Client: The target is a NIPSNAP domain-containing protein from Thermobacillus: MFICFAEYRIAEENRERYLELMARLRPSYPMVYLYEGTDQPGLFVEVWEAGTREEAERLRAMRLAPDSPWNPVNRLASGTVRMWMFHSV

The starting design is this nanobody, numbered sequentially along its chain: QVQLQESGGGLVQAGGSLRLSCVASGRSASIGQMVWFRQAPGKERKFVAAIGWSRTKEAESVKGRFTISRDNAKNTVHLQMNSLKPEDTAVYYCHSFDVDDYKDYWGKGTQVTVSS

The predicted pose of the binder on its target:
Amino acid sequence: MFICFAEYRIAEENRERYLELMARLRPSYPMVYLYEGTDQPGLFVEVWEAGTREEAERLRAMRLAPDSPWNPVNRLASGTVRMWMFHSV
Amino acid sequence: QVQLQESGGGLVQAGGSLRLSCVASGRSASIGQMVWFRQAPGKERKFVAAIGWSRTKEAESVKGRFTISRDNAKNTVHLQMNSLKPEDTAVYYCHSFDVDDYKDYWGKGTQVTVSS
């Protein structure tokens, strides 16, 4: 199994807009898991699960594409959103 | 192209059970994720349950009553609906997002009617 991992901050002024956007997007993407830092408010982690390396690569490409439905999330985040791939051991 | 076909709907009394199926066909046999939505007359389509690779998600209104599962050998996702209530009456749709062409695919829906 593979995952794509992203970590980013959302400024407090954008928090409600961000959570609202995520609530609209996430129901159609069941492989996405969203977390907030237990001791770091405003720090969010996305974990995207995939069954194959190829699926993970395509999910990462889609998540970061300028024309994807996820691009508005990138505009709300502080800095550039990047994603890394990991596999289970 | 992906095609989705729902089945298993029908009329059932309150407290009863139904098992819905969604069969995927077309490109790639692997079903990475699938979502069940439902739509009651005059209402918006609402999330019911979803299955990813390793985990499932259920709407709060169905948690404990509905169970989603996958049979990858048959490219089929099931929704086991127990303890049905009149409020569960709706057309149930399966949905999948295809990462290869970035498109949403919907089935035609299956009617579930729960009588008092």

How does it sit?

Consultant: Its Gln33, Val35, Ala50 and His95 gather around the target's Ser28 to Met31 loop. In CDR2, Trp53 and Ser54 meet target Glu49, and Arg55 lies against target Tyr33. CDR3 reaches from target Tyr29 to the helix carrying Arg58, Leu59 and Met62. All structures and outcomes here come from computational predictions of the interface, not from measurements. Each step is compared with the parent sequence, the best design so far.

Client: What does G52I in CDR2 do?

Consultant: It underperforms in silico and is dropped. Binder Gly52 only grazes target Pro30, and with isoleucine the complex has no reliable predicted arrangement. A branched side chain may not fit there, or the loop may need glycine's flexibility.

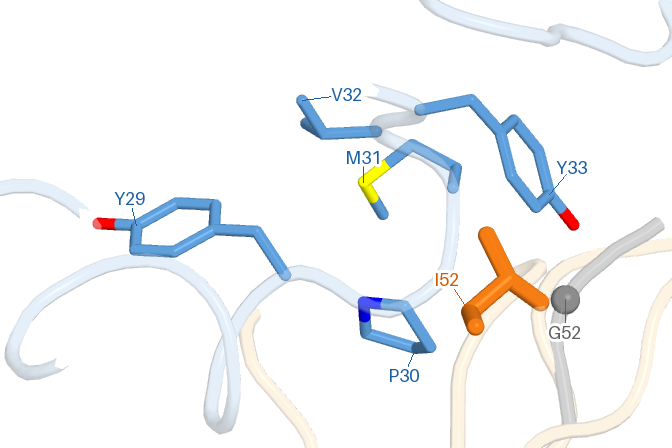
G52I is overlaid on the earlier design's pose near target Pro30 and Met31, with the old side chain gray, the new one orange and target residues blue. Here and below, any dashes link polar atoms that lie close in one sampled model; only those that persist from model to model count as bonds in the text.

Client: And K57F, in the same loop?

Consultant: It is predicted to be severely damaging, so the lysine stays. Binder Lys57 lies near target Arg26, another positive charge. Phenylalanine removes that charge, yet the nanobody can no longer be placed with confidence. The rigid ring may be hard to accommodate, though no contacts are available to confirm this.

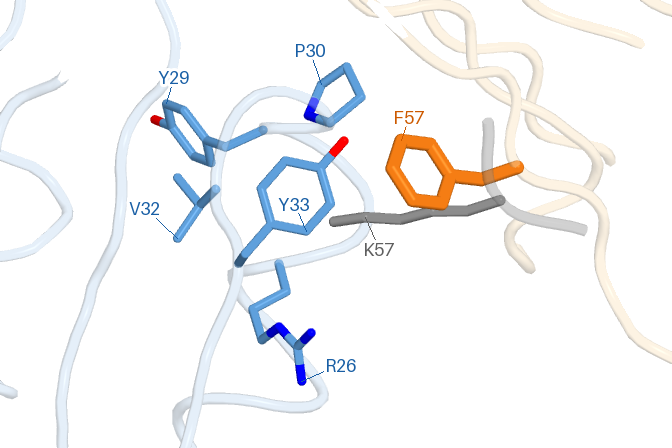
K57F is shown with target Arg26, Val32 and Tyr33.

Client: What about D100F in CDR3?

Consultant: Predicted affinity increases greatly, and this becomes the parent sequence. Binder Asp100 forms a salt bridge with target Arg58. Phe100 instead rests against Glu54, Glu55 and Arg58 on that helix and makes a backbone hydrogen bond with Arg58. Binder Val99 and Tyr102 also gain hydrogen bonds to Arg58, while binder Trp53 loses its hold on Glu55.

Charged side chains have nonpolar stems that a ring can cover. That packing and the added hydrogen bonds apparently outweigh the salt bridge, and removing an acid near two glutamates may help too.

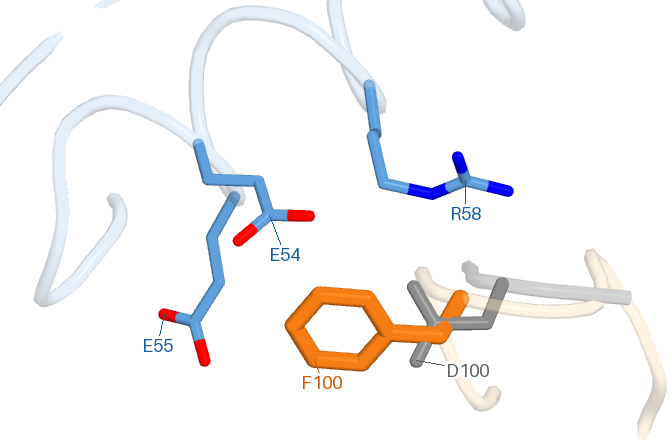
D100F is shown with target Glu54, Glu55 and Arg58.

Client: How does F97T fare, also in CDR3?

Consultant: It underperforms badly in silico and is set aside. Binder Phe97 spans target Tyr29 and Met62, whereas threonine reaches only Tyr29. Binder Val99 also loses its backbone hydrogen bond to Arg58, and both it and Phe100 leave target Glu55, which Trp53 touches again. The ring probably helps seat CDR3 against the helix.

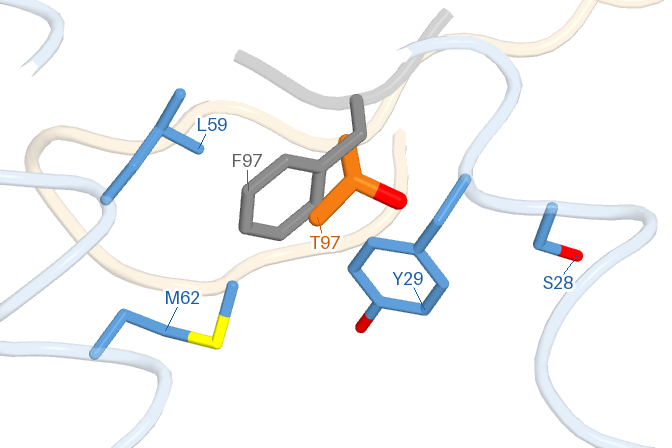
F97T is shown with target Tyr29, Leu59 and Met62.

Client: What happens with A50V in CDR2?

Consultant: The substitution is predicted to be highly deleterious, and alanine is retained. Binder Ala50 sits against target Pro30, while the valine variant yields no dependable binding position. I infer that the space beside the proline is too tight for two more methyl groups.

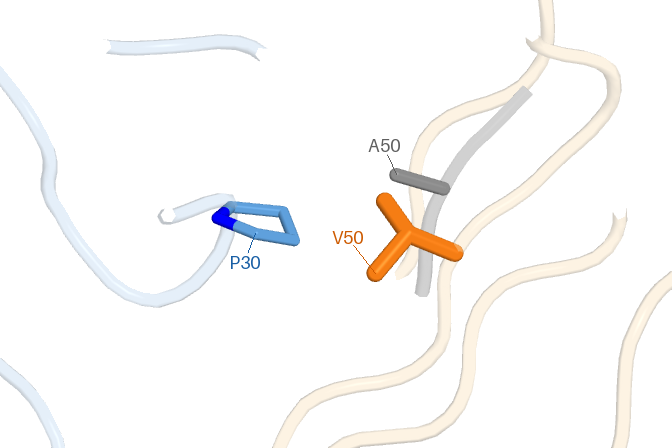
A50V is shown with target Pro30.

Client: And D104H in CDR3?

Consultant: It outperforms the parent sequence in silico and replaces it. Binder Asp104 has no lasting contact with the target. His104 both leans on target Tyr29 and hydrogen-bonds to it, so a polar ring seems to put an idle position to use.

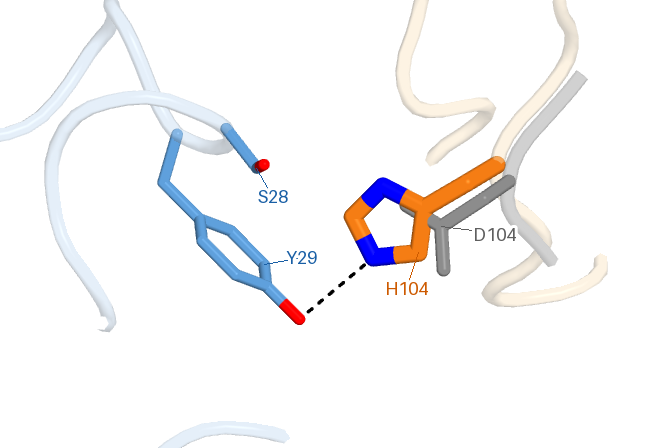
D104H is shown with target Ser28 and Tyr29.

Client: What does W53L do in CDR2?

Consultant: It is predicted to be advantageous and joins the parent sequence. Binder Trp53 covers target Glu49, Ala50 and Gly51. Leucine keeps the first two, and binder Gln33 loses touch with target Pro30. These losses do not explain the gain. Possibly a smaller side chain fits more easily, with the tryptophan's hydrogen bond to Glu55 already gone.

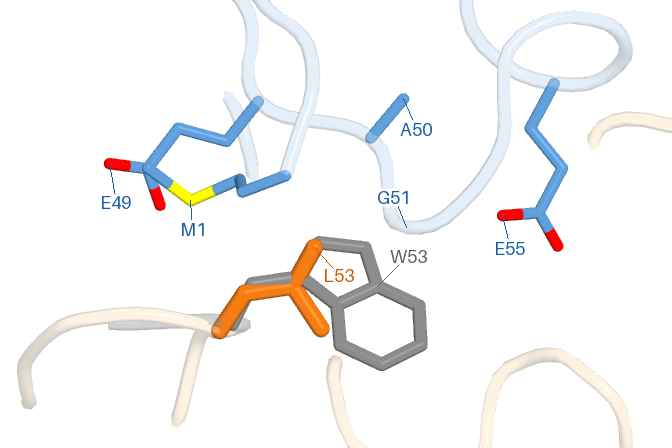
W53L is shown with target Glu49, Ala50 and Gly51.

Client: How about H104E?

Consultant: Predicted affinity decreases, so histidine stays. In this parent sequence, binder His104 lies against target Ser28 and Tyr29 and hydrogen-bonds to the tyrosine. Glutamate only brushes them, perhaps because its charged end prefers water.

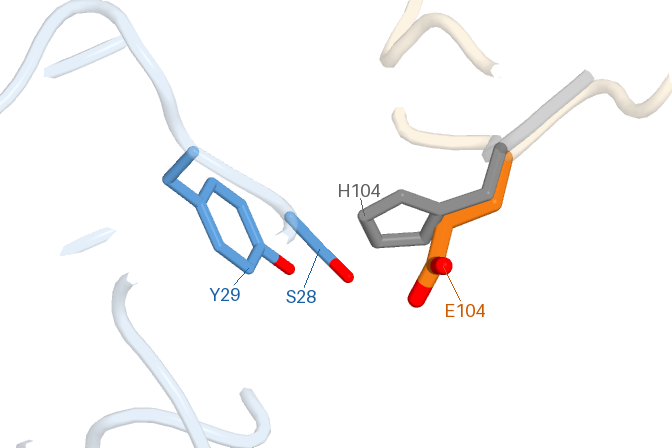
H104E is shown with target Ser28 and Tyr29.

Client: And H104L?

Consultant: This step is predicted to be neutral and is not adopted. Leucine preserves the packing against target Ser28 and Tyr29 without the hydrogen bond. Meanwhile binder His95 gains a hydrogen bond to Ser28, and Phe97 reaches target Leu59. Covering the loop seems to matter more than that particular bond to Tyr29, although the new contacts may compensate.

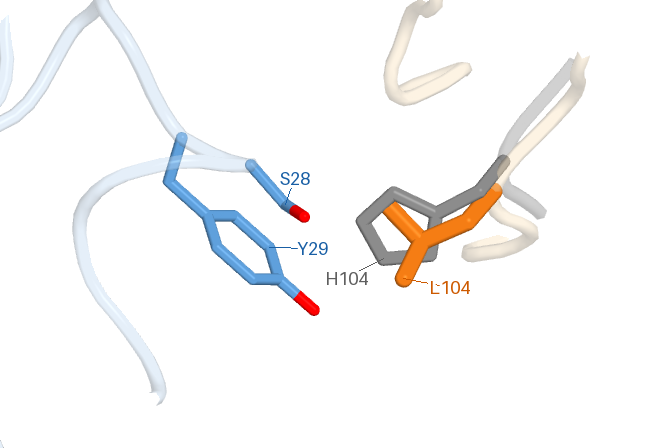
H104L is shown with target Ser28 and Tyr29.

Client: What comes of F97L?

Consultant: It is predicted to be harmful, and the parent sequence stands. Binder Phe97 now touches target Tyr29, Met31 and Met62. Leucine misses Met62, and binder Ser54 loses a backbone hydrogen bond to target Glu49. Being hydrophobic appears insufficient without the reach of a ring.

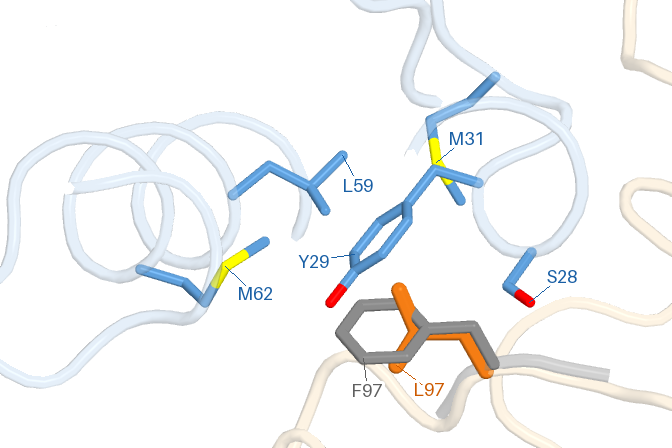
F97L is shown with target Tyr29, Met31 and Met62.

Client: What about H104D, restoring the starting residue?

Consultant: The reversal underperforms in silico and is discarded. Aspartate gives up the histidine's packing on target Ser28 and Tyr29, along with its hydrogen bond, and forms nothing stable in return. Both acids thus seem poorly suited to this uncharged patch.

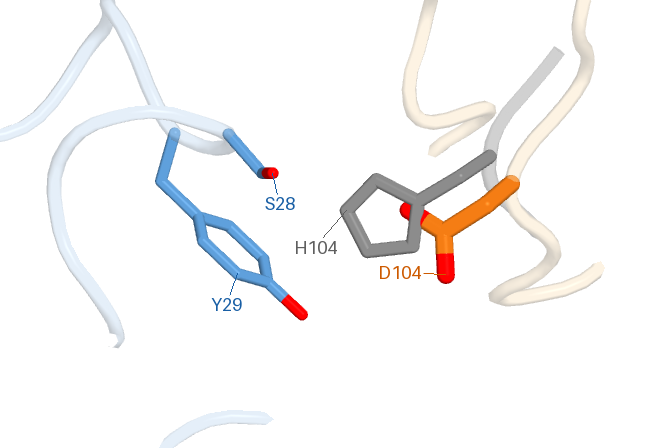
H104D is shown with target Ser28 and Tyr29.

Client: How does H95S in CDR3 fare?

Consultant: It is predicted to be tolerated, with no gain to carry forward. Binder His95 touches target Ser28, while the shorter serine makes no consistent contact. That interaction probably contributes little.

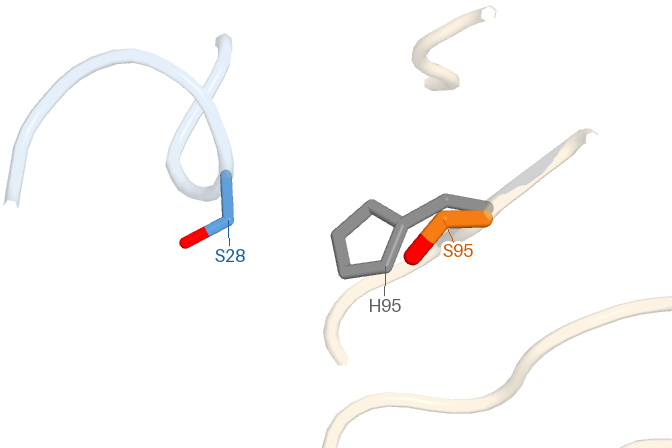
H95S is shown with target Ser28.

Client: And F97Y?

Consultant: Predicted affinity is essentially unchanged, so phenylalanine remains. Tyrosine keeps the same contacts with target Tyr29, Met31 and Met62. The ring evidently does the work, and the hydroxyl brings no clear benefit or penalty.

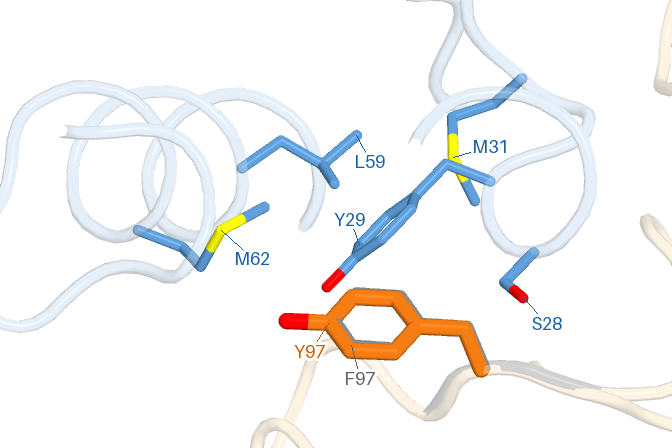
F97Y is shown with target Tyr29, Met31 and Met62.

Client: What does K57T do?

Consultant: It is predicted to be harmless, though it does not displace the parent sequence. Binder Lys57, still near target Arg26, here hydrogen-bonds to the backbone of target Val32 and lies along Tyr33. Threonine retains only a faint contact with Tyr33. Shedding the charge repulsion may offset the lost interactions, or neither may matter much.

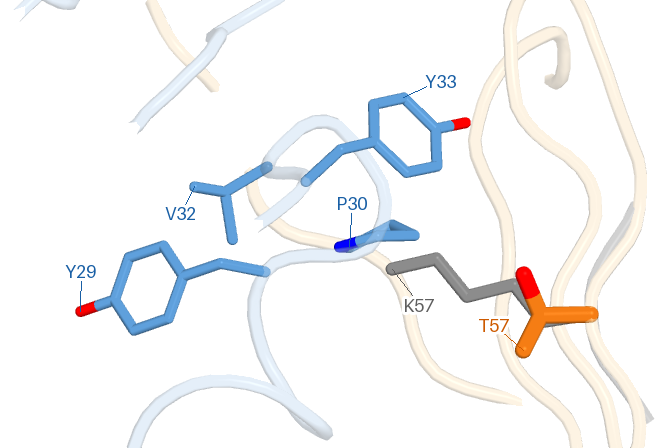
K57T is shown with target Val32 and Tyr33.

Client: What happens with F97S?

Consultant: Predicted affinity decreases sharply, and the variant is dropped. Serine trades the ring's packing on target Tyr29, Met31 and Met62 for a hydrogen bond to the Ser28 backbone. Binder Val35 gains contact with Ser28, but His104 loses it, and Phe100 leaves target Glu54. A small polar group apparently cannot replace the ring's nonpolar coverage.

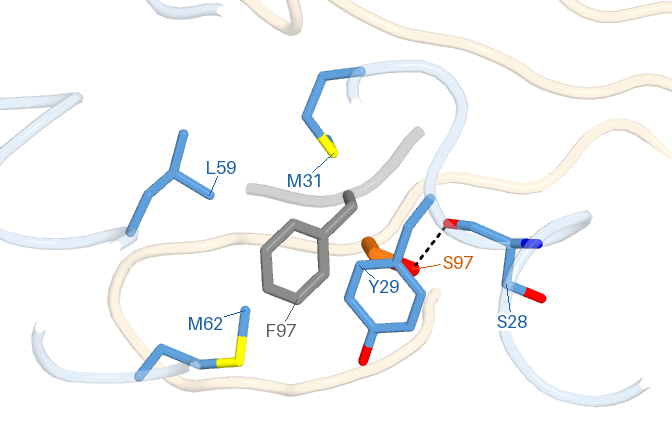
F97S is shown with target Tyr29, Met31 and Met62.

Client: And K57R?

Consultant: It is predicted to be neutral, so lysine is kept. Arginine reproduces the hydrogen bond to the target's Val32 backbone, the packing on Tyr33 and the closeness to Arg26. Since lysine, arginine and threonine perform alike, the earlier phenylalanine result more likely reflects ring shape or hydrophobicity than lost charge, though it arose in a different parent sequence.

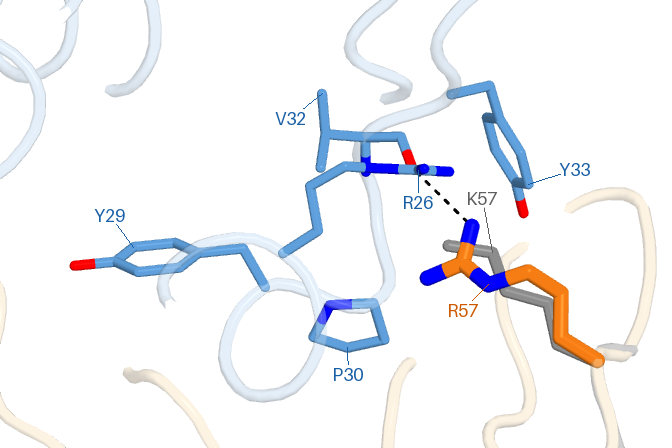
K57R is shown with target Arg26, Val32 and Tyr33.

Client: What about Q33N in CDR1?

Consultant: Predicted affinity holds about level, and glutamine stays. Binder Gln33 touches target Met31, while the shorter asparagine touches both Met31 and Pro30. Either amide seems to fit, and the added contact brings no evident advantage.

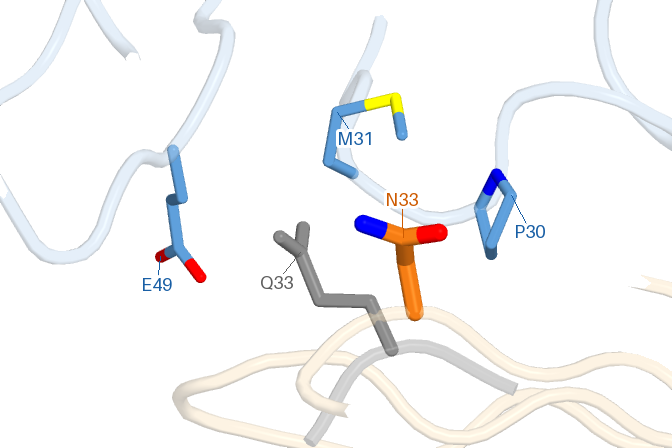
Q33N is shown with target Pro30 and Met31.

Client: Which design is best overall?

Consultant: The one carrying D100F, D104H and W53L far outperforms the start in silico and has a confidently predicted interface: QVQLQESGGGLVQAGGSLRLSCVASGRSASIGQMVWFRQAPGKERKFVAAIGLSRTKEAESVKGRFTISRDNAKNTVHLQMNSLKPEDTAVYYCHSFDVFDYKHYWGKGTQVTVSS

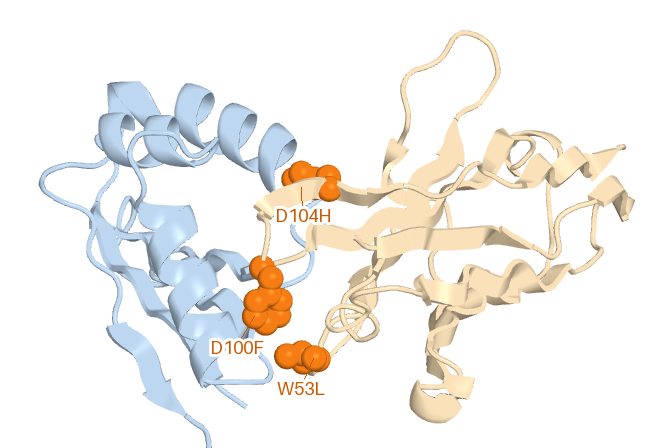
The whole final complex is shown with the target pale blue, the binder pale orange and the side chains that differ from the start as orange spheres.

Client: So what does this target want from a binder?

Consultant: The predictions favor a CDR3 that covers both the target's Ser28 to Met31 loop and its neighboring helix. Binder position 97 calls for phenylalanine or tyrosine, spanning target Tyr29, Met31 and Met62. At 100, phenylalanine against target Glu54, Glu55 and Arg58 is preferred to a salt-bridging aspartate, with binder Val99 and Tyr102 adding hydrogen bonds to Arg58. At 104, histidine or leucine suits target Ser28 and Tyr29.

In CDR2, the predictions favor leucine over tryptophan at 53, beside target Glu49 and Ala50, and keeping the binder's small Ala50 and Gly52 near target Pro30. There is more freedom at binder 33, which accepts either amide, at 95, which accepts serine, and at 57, which accepts lysine, arginine or threonine. They argue against smaller nonaromatic residues at 97, acids at 104, phenylalanine at 57, and branched side chains at 50 or 52.